User: My target is a fimbrial protein from Lelliottia sp. V104_15. The site spans several strands and their neighbouring loops.

Target: MKNNILLACLLSTMTLPSLAADAVNIKVTGKVIASPCVVNNGSSDLAVDLSDIQASSLAVASATSPAVDFSLDFKNCPAGTTSVKAVFSGTPDSTNPKYYQNTGTATGVAVGLYQASNGFGRDNGTYIVQPVLEDGTVSIALQARAFSLAGAPTPGTISATIVATMEYN

Starting antibody Fv: VH: EVQLVQSGAEVKKPGASVKVSCKASGYDFTNTSLYWVRQAPGQGLEWIGEIYSYGVFTNFNEKFKSRATLTVDTSTSTAYLELSSLRSEDTAVYYCARWYMMAYWGQGTLVTVSS VL: DIQMTQSPSSLSASVGDRVTITCKASQNDNSVFAWFQQKPGKAPKGLIRSDPIRQSGVPSRFSGSGSGTDFTLTISSLQPEDFATYYCQQMNDDLSTFGQGTKVEIK

Folding the sequences together gives this model.
Amino acid sequence: MKNNILLACLLSTMTLPSLAADAVNIKVTGKVIASPCVVNNGSSDLAVDLSDIQASSLAVASATSPAVDFSLDFKNCPAGTTSVKAVFSGTPDSTNPKYYQNTGTATGVAVGLYQASNGFGRDNGTYIVQPVLEDGTVSIALQARAFSLAGAPTPGTISATIVATMEYN
Amino acid sequence: EVQLVQSGAEVKKPGASVKVSCKASGYDFTNTSLYWVRQAPGQGLEWIGEIYSYGVFTNFNEKFKSRATLTVDTSTSTAYLELSSLRSEDTAVYYCARWYMMAYWGQGTLVTVSS
Amino acid sequence: DIQMTQSPSSLSASVGDRVTITCKASQNDNSVFAWFQQKPGKAPKGLIRSDPIRQSGVPSRFSGSGSGTDFTLTISSLQPEDFATYYCQQMNDDLSTFGQGTKVEIK
Repeated sequence: MKNNILLACLLSTMTLPSLAADAVNIKVTGKVIASPCVVNNGSSDLAVDLSDIQASSLAVASATSPAVDFSLDFKNCPAGTTSVKAVFSGTPDSTNPKYYQNTGTATGVAVGLYQASNGFGRDNGTYIVQPVLEDGTVSIALQARAFSLAGAPTPGTISATIVATMEYN
Repeated sequence: EVQLVQSGAEVKKPGASVKVSCKASGYDFTNTSLYWVRQAPGQGLEWIGEIYSYGVFTNFNEKFKSRATLTVDTSTSTAYLELSSLRSEDTAVYYCARWYMMAYWGQGTLVTVSS
Repeated sequence: DIQMTQSPSSLSASVGDRVTITCKASQNDNSVFAWFQQKPGKAPKGLIRSDPIRQSGVPSRFSGSGSGTDFTLTISSLQPEDFATYYCQQMNDDLSTFGQGTKVEIK
């Protein structure tokens, strides 16, 4: 129960009570956003194959497999769209959250995602902002690697799902 | 092997400009970032800015933004820092550096500004 | 702007001591962190970045730890060649900032 107590002092000037209870404030909000590009030739899926990795190459904690290069490619970016922000998400590894959890059968390994231009890790919740070129294209170069959590991996499969969510500006 | 080789030492008067070069080798220079850092005598490291050869994108420390220009020539794998309106406090060693998995630094270029 | 606070500003230690240097960022905004060693008259040398990747040729006595905004460089057994100034750095899409440095002196 909200009491609208008029502030009065003992020497009070006349306070005019408002009939504000007969009025409703209507707040209208919204957002105009930049138009999207065509990403990955319109496909929602991009598969990256780390290939076979020898367990001996991951025998030392924090060792990585060779990088596998790939890219997110955008075309037909409309006029007025000047950049793409790709936000990465996926299940973090429980022991090292800078890496994505392996949902495959191998143990002791996780998956690293990296920005190829600078080698920055792109773990859950991180992003890349890439400018749109004059020809209306964008290319975000990336790398994936297996990561040895403790230097004792078991043979098996490696699988991780990483979602890249686009924001256009 | 990644190498960044910088131009030689420079002596300048106040009000002049200086242009420092950084030649990269041992990696694909296209679609990479290169950073510029300086160190005044007896002082710590100070970031100047970054150039990303993809579309020639640049970012600057606000302190230098009005006086610094970063450029690249991808045909020669060479980056340039130009600093104008030099003052005595711009006396420093200027470094180029690359961040890829590991940081790689040029050998540094001493710029001395004295009247 | 992201400020980097590095501590201590200097320390003296004996050969064989365990040395710990800390760095705190005012925020983490898509940031990557790294540690550098610089000897007098030389360019900085990369040591470790925050997802503990050690640069080739860096001895195993150097290790990095931390997450979020708090980061630590540890030298497990200090050697005479480890006399240097150590810097932390953060970098993101917009800017980069260095800590003020820690001078390590060998007694």

Reply: All structures and binding changes here come from computation, not laboratory measurement. Numbering runs sequentially along each chain. Antibody residues are marked heavy or light; unmarked residues are the target's. Each design is compared with the reference, the best so far, initially your starting Fv.

User: What do heavy Y52V, heavy Y100W and light N30I do?

Reply: Heavy Tyr52 hydrogen-bonds to Gln130, heavy Tyr100 to Asn118 and Gln143, and light Asn30 to Arg122 and Tyr127. The design is predicted to destabilize the complex greatly. Tryptophan still lies against Asn118 and Gln143, but all those bonds vanish, which may together explain the loss.

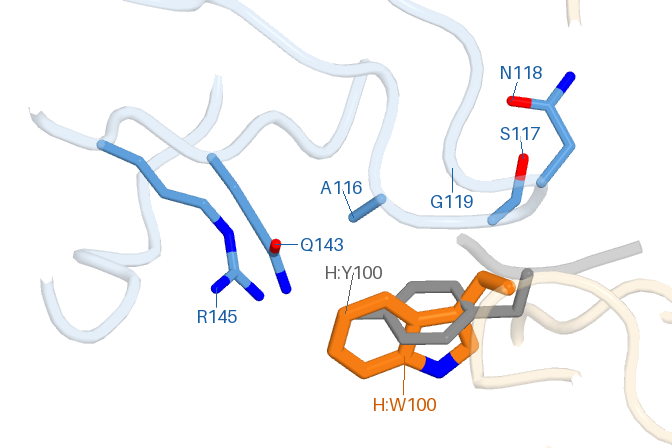
Heavy Y100W near Asn118 and Gln143, with the old side chain gray, the new orange and target residues blue. Throughout, dashed lines are the polar contacts of just the one model drawn; the text follows the consensus of the predictions, so the two can differ.

User: And heavy Y52Q with light D29E and N92T?

Reply: Heavy Tyr52 contacts Ser117 and Gln130, light Asp29 grazes Tyr127, and light Asn92 has no steady partner. These substitutions are predicted to stabilize the complex, so this becomes the reference. Glutamate hydrogen-bonds to Tyr127, perhaps through its longer reach, while glutamine brushes Gln130 and threonine Phe120. Light Asp93 loses its salt bridge to Arg122, and no single substitution can take credit.

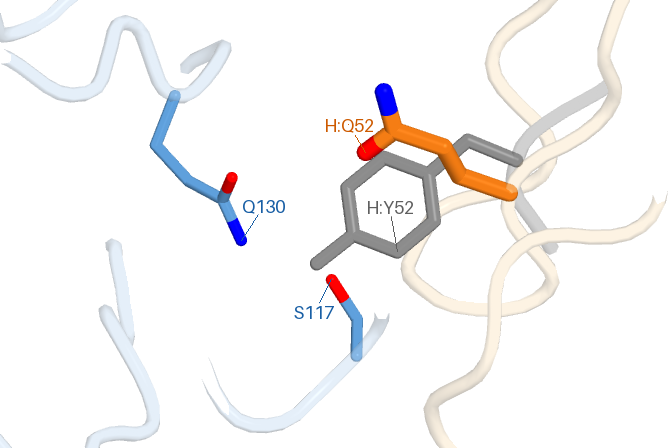
Heavy Y52Q beside Ser117 and Gln130.

User: What about heavy N31R, G55Y and M101Y?

Reply: Heavy Asn31 skims Ser117, heavy Gly55 skims Leu133, and heavy Met101 rests against Tyr114, Gly119 and Arg145. Strong destabilization is predicted. Heavy Tyr101 keeps only Arg145, while heavy Tyr55 takes over heavy Tyr54's contacts with Gln130, Leu133 and the Ser139 backbone, possibly displacing its neighbour.

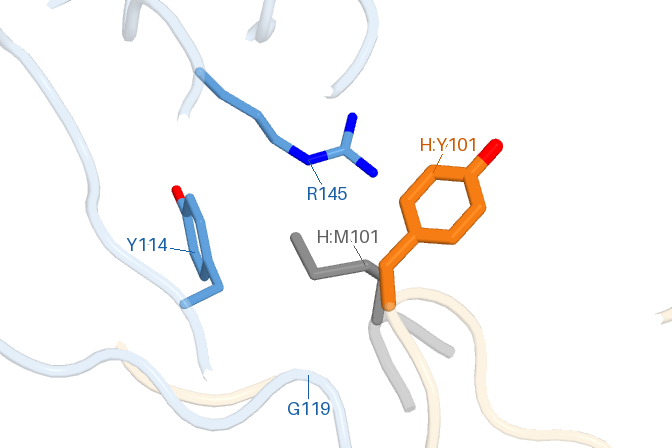
Heavy M101Y with Tyr114, Gly119 and Arg145.

User: Heavy Y54K, G55V and Y100R?

Reply: Heavy Tyr54 sits against Gln130, Leu133 and Ser139, heavy Gly55 borders Leu133, and heavy Tyr100 covers Ala116, Asn118, Gly119 and Gln143. This set is predicted to destabilize the complex severely. Arginine bonds to the Ala116 backbone, but lysine finds no lasting partner, suggesting that the missing ring at heavy 54 matters.

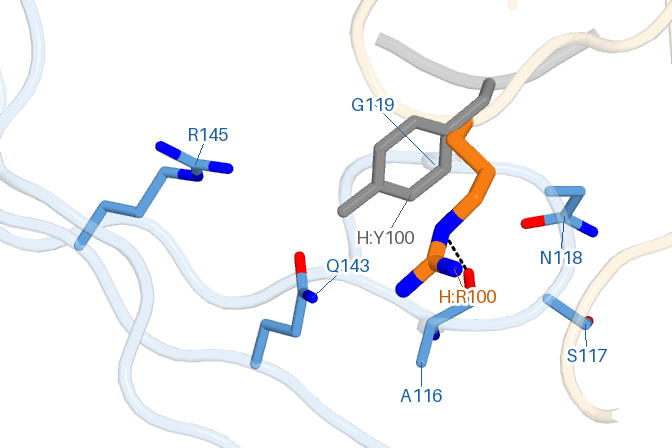
Heavy Y100R near Ala116, Asn118 and Gln143.

User: How do heavy T32N, heavy Y54A and light V32F fare?

Reply: Heavy Thr32 grazes Ser117, heavy Tyr54 bonds to the Ser139 backbone, and light Val32 meets Phe120. The predicted complex is much less stable. Phenylalanine retains Phe120, but alanine loses the tyrosine's contacts, probably being too short.

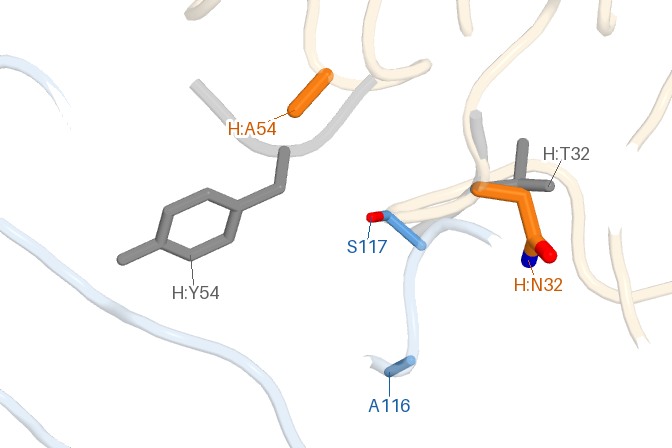
Heavy Y54A and T32N with Ala116 and Ser117, the old binder overlaid on the new pose.

User: Heavy G55R with light N30F and R49L?

Reply: Heavy Gly55 brushes Leu133, light Asn30 bonds to Arg122 and Tyr127, and light Arg49, in the framework, bonds to the Gly119 backbone. The substitutions are predicted to destabilize the complex sharply. No reliable pose emerges, though neither phenylalanine nor leucine could supply those side-chain hydrogen bonds.

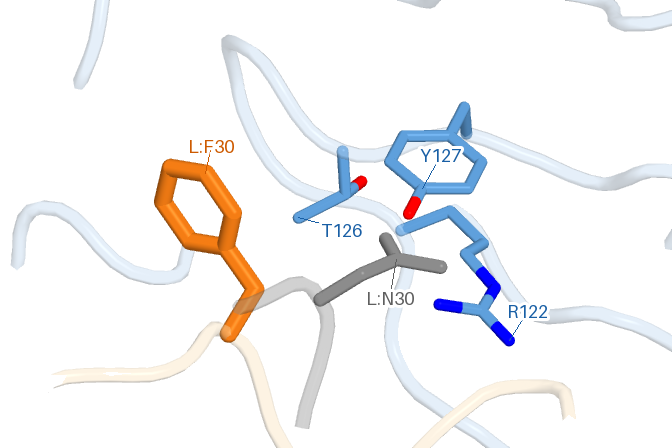
Light N30F overlaid on the reference pose, near Arg122, Thr126 and Tyr127.

User: What happens with light N30D, D51I and D93N?

Reply: Light Asn30 links Arg122 and Tyr127, light Asp51 contacts Lys98 and Tyr99, and light Asp93 skims Tyr127 and Val129. A large destabilization is predicted. The antibody's placement is too uncertain for contacts to explain it.

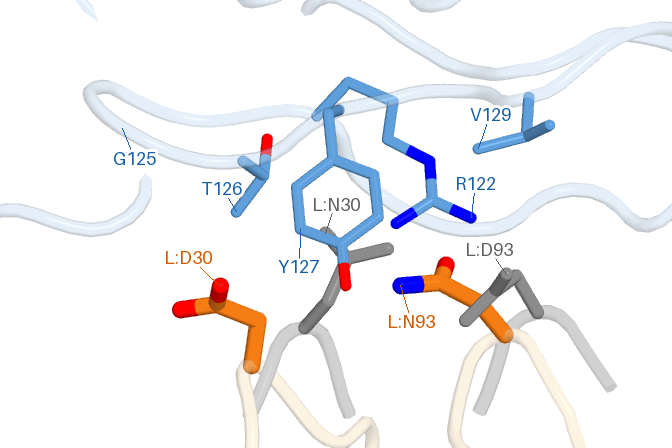
Light N30D and D93N on the reference pose, with Arg122, Tyr127 and Val129.

User: Heavy Y54L with light E29K and N30K?

Reply: Heavy Tyr54 lies against Gln130, Leu133 and Ser139, while light Glu29 and light Asn30 both bond to Tyr127. This design is predicted to destabilize the complex greatly. Without a dependable pose, repulsion between the lysines and Arg122 is only a guess.

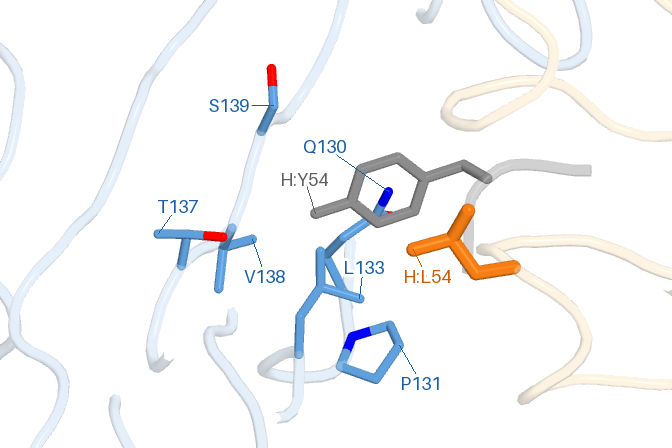
Heavy Y54L with Gln130, Leu133 and Ser139.

User: And heavy G55D with light P52A and D93S?

Reply: The original contacts are faint: heavy Gly55 with Leu133, light Pro52 with Ser62, Asn96 and Phe147, and light Asp93 with Tyr127 and Val129. Predicted stability falls steeply, leaving no trustworthy pose. Glycine and proline may be shaping their loops.

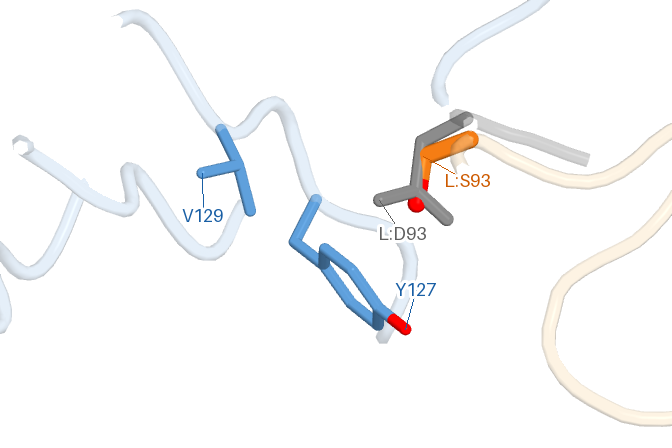
Light D93S on the reference pose, beside Tyr127 and Val129.

User: Light V32W, M91I and T92Y?

Reply: Light Val32 and light Met91 press against Phe120, which light Thr92 just reaches. Together the substitutions are predicted to destabilize the complex strongly. Isoleucine keeps Phe120, but tryptophan instead meets Lys98, Tyr99, Tyr114 and Gly121. Light Asn30 loses its bonds to Arg122 and Tyr127, perhaps because the added bulk shifts its loop.

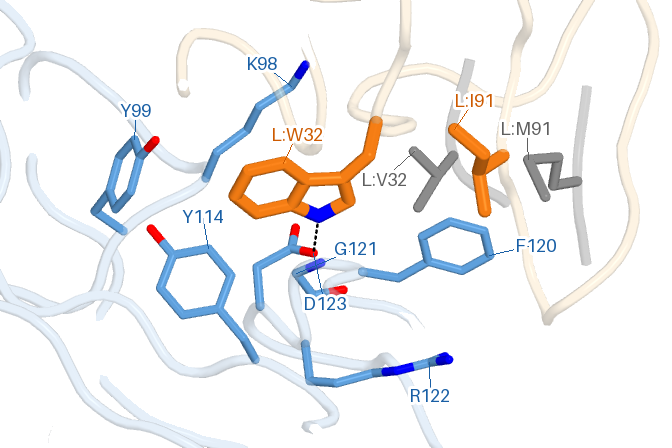
Light V32W and M91I among Lys98, Tyr99, Tyr114 and Phe120.

User: What of heavy F57W, heavy Y100F and light N30T?

Reply: Heavy Phe57 rests on Pro131 and Leu133, heavy Tyr100 bonds to Asn118 and Gln143, and light Asn30 to Arg122 and Tyr127. The design is predicted to destabilize the complex. Both new rings still pack against the target, but those hydrogen bonds disappear. Threonine merely grazes Thr126, a plausible part of the cost.

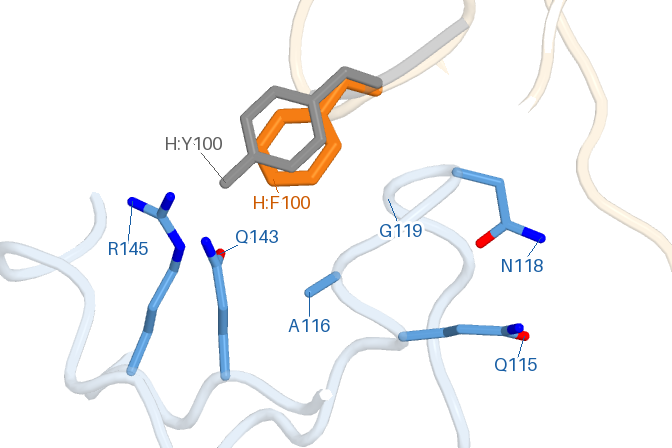
Heavy Y100F near Ala116, Asn118 and Gln143.

User: Heavy S33N, heavy Y100G and light M91R?

Reply: Heavy Ser33 brushes Ser117 and Asn118, heavy Tyr100 covers that loop and Gln143, and light Met91 meets Phe120. This combination is predicted to stabilize the complex and becomes the reference. Asparagine packs against Ser117, bonding backbone to backbone. Arginine keeps Phe120 and bonds to the Asn118 backbone. Heavy Tyr54 bonds to the Pro131 backbone, and light Asp93 regains its salt bridge. Glycine gives up most of the tyrosine's contact but may make room for the other two substitutions.

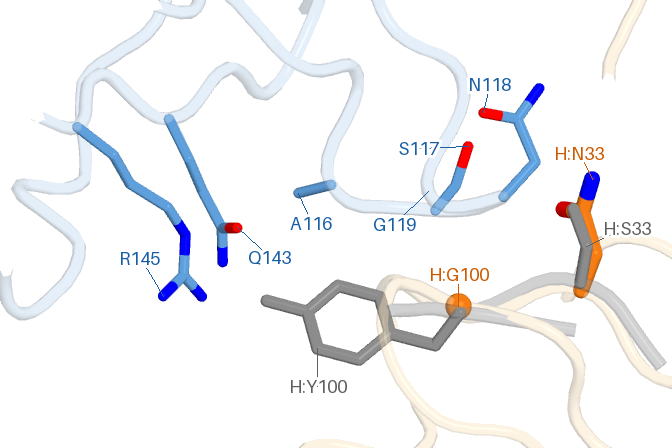
Heavy Y100G and S33N with Ser117, Asn118 and Gly119.

User: How about heavy N33A, heavy Y54F and light T92D?

Reply: Heavy Asn33 holds Ser117, heavy Tyr54 bonds to Pro131, and light Thr92 skims Phe120. The prediction is a greatly destabilized complex. Alanine preserves the backbone bond and aspartate still skims Phe120, but phenylalanine has no steady contact, suggesting that tyrosine's hydroxyl helps seat the ring.

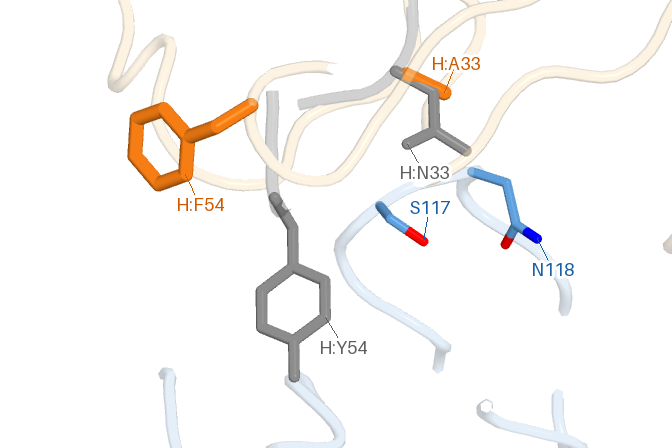
Heavy Y54F and N33A with Ser117 and Asn118, the old binder overlaid on the new pose.

User: Heavy Y54M with light P52T and D93S?

Reply: Heavy Tyr54 packs around Pro131, light Pro52 grazes Asn96 and Tyr99, and light Asp93 pairs with Arg122. These are predicted to destabilize the complex severely. The pose is unresolved, but removing both the tyrosine and the acidic partner of Arg122 could be responsible.

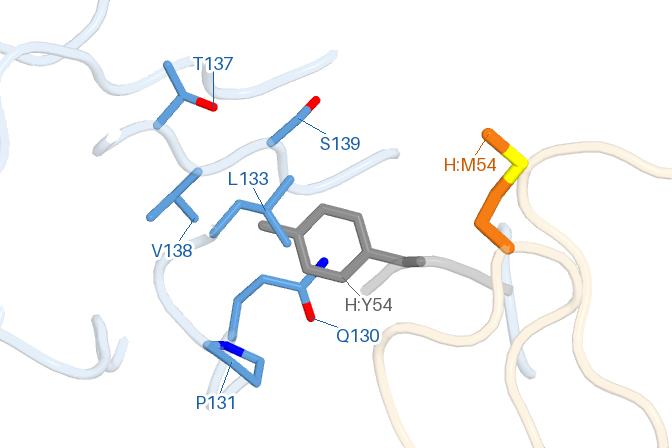
Heavy Y54M on the reference pose, near Gln130, Pro131 and Leu133.

User: Heavy Y54E with light P52Y and R91L?

Reply: Heavy Tyr54 occupies the Pro131 patch, light Pro52 brushes Tyr99, and light Arg91 engages Asn118 and Phe120. Substantial destabilization is predicted. The new tyrosine meets Lys98 and Tyr99, but glutamate holds nothing steadily and leucine keeps only Phe120. Light Arg49 also approaches Arg145, possibly adding repulsion.

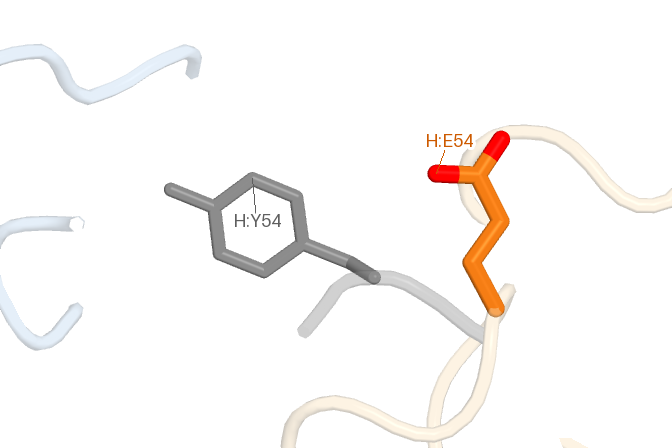
Heavy Y54E, with the old binder overlaid on the new pose.

User: And heavy T32G, heavy Y54V and light D51Y?

Reply: Heavy Thr32 skims Ser117, heavy Tyr54 bonds to Pro131, and light Asp51's backbone bonds to Asn96. The design is predicted to destabilize the complex greatly. No credible pose shows why, although losing the tyrosine again seems a likely contributor.

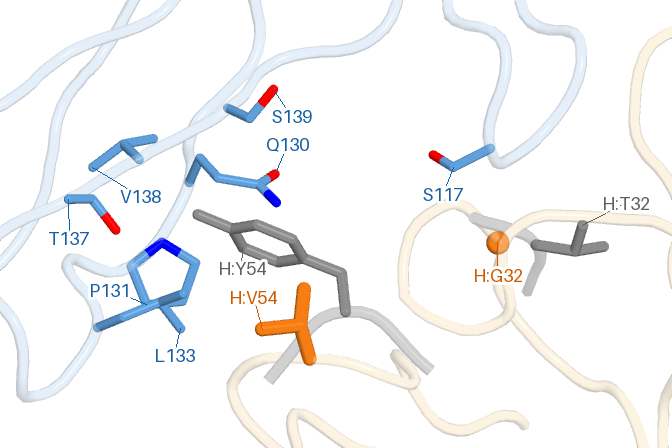
Heavy Y54V and T32G with Ser117, Gln130, Pro131 and Leu133.

User: Which design is best overall, and what does this target want?

Reply: The best carries heavy S33N, Y52Q and Y100G with light D29E, M91R and N92T. Its complex is predicted to be far more stable than the starting one, with a confidently modelled interface.

Final Fv: VH: EVQLVQSGAEVKKPGASVKVSCKASGYDFTNTNLYWVRQAPGQGLEWIGEIQSYGVFTNFNEKFKSRATLTVDTSTSTAYLELSSLRSEDTAVYYCARWGMMAYWGQGTLVTVSS VL: DIQMTQSPSSLSASVGDRVTITCKASQNENSVFAWFQQKPGKAPKGLIRSDPIRQSGVPSRFSGSGSGTDFTLTISSLQPEDFATYYCQQRTDDLSTFGQGTKVEIK

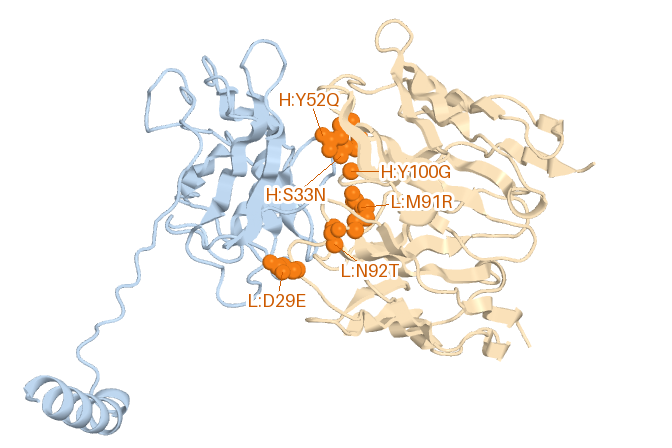
The final complex, with the target pale blue, the binder pale orange and substituted side chains as orange spheres.

The predictions favor tyrosine at heavy 54, its ring against Gln130, Pro131, Leu133 and Ser139 and its hydroxyl available to the target backbone. They also favor asparagine at light 30, bonding to Arg122, with aspartate at light 93 supplying a salt bridge. Every design replacing one of these fares worse, though always alongside other substitutions.

Along the target loop from Ser117 to Phe120, they favor backbone hydrogen bonds from heavy Asn33, light Arg49 and light Arg91, combined with glycine at heavy 100. Nonpolar packing completes the interface: light Val32 on Phe120, heavy Phe57 on Pro131, and heavy Met101 on Tyr114 and Arg145. With the same caveat, they argue against replacing heavy Gly55 or light Pro52, and against large aromatics at light 32.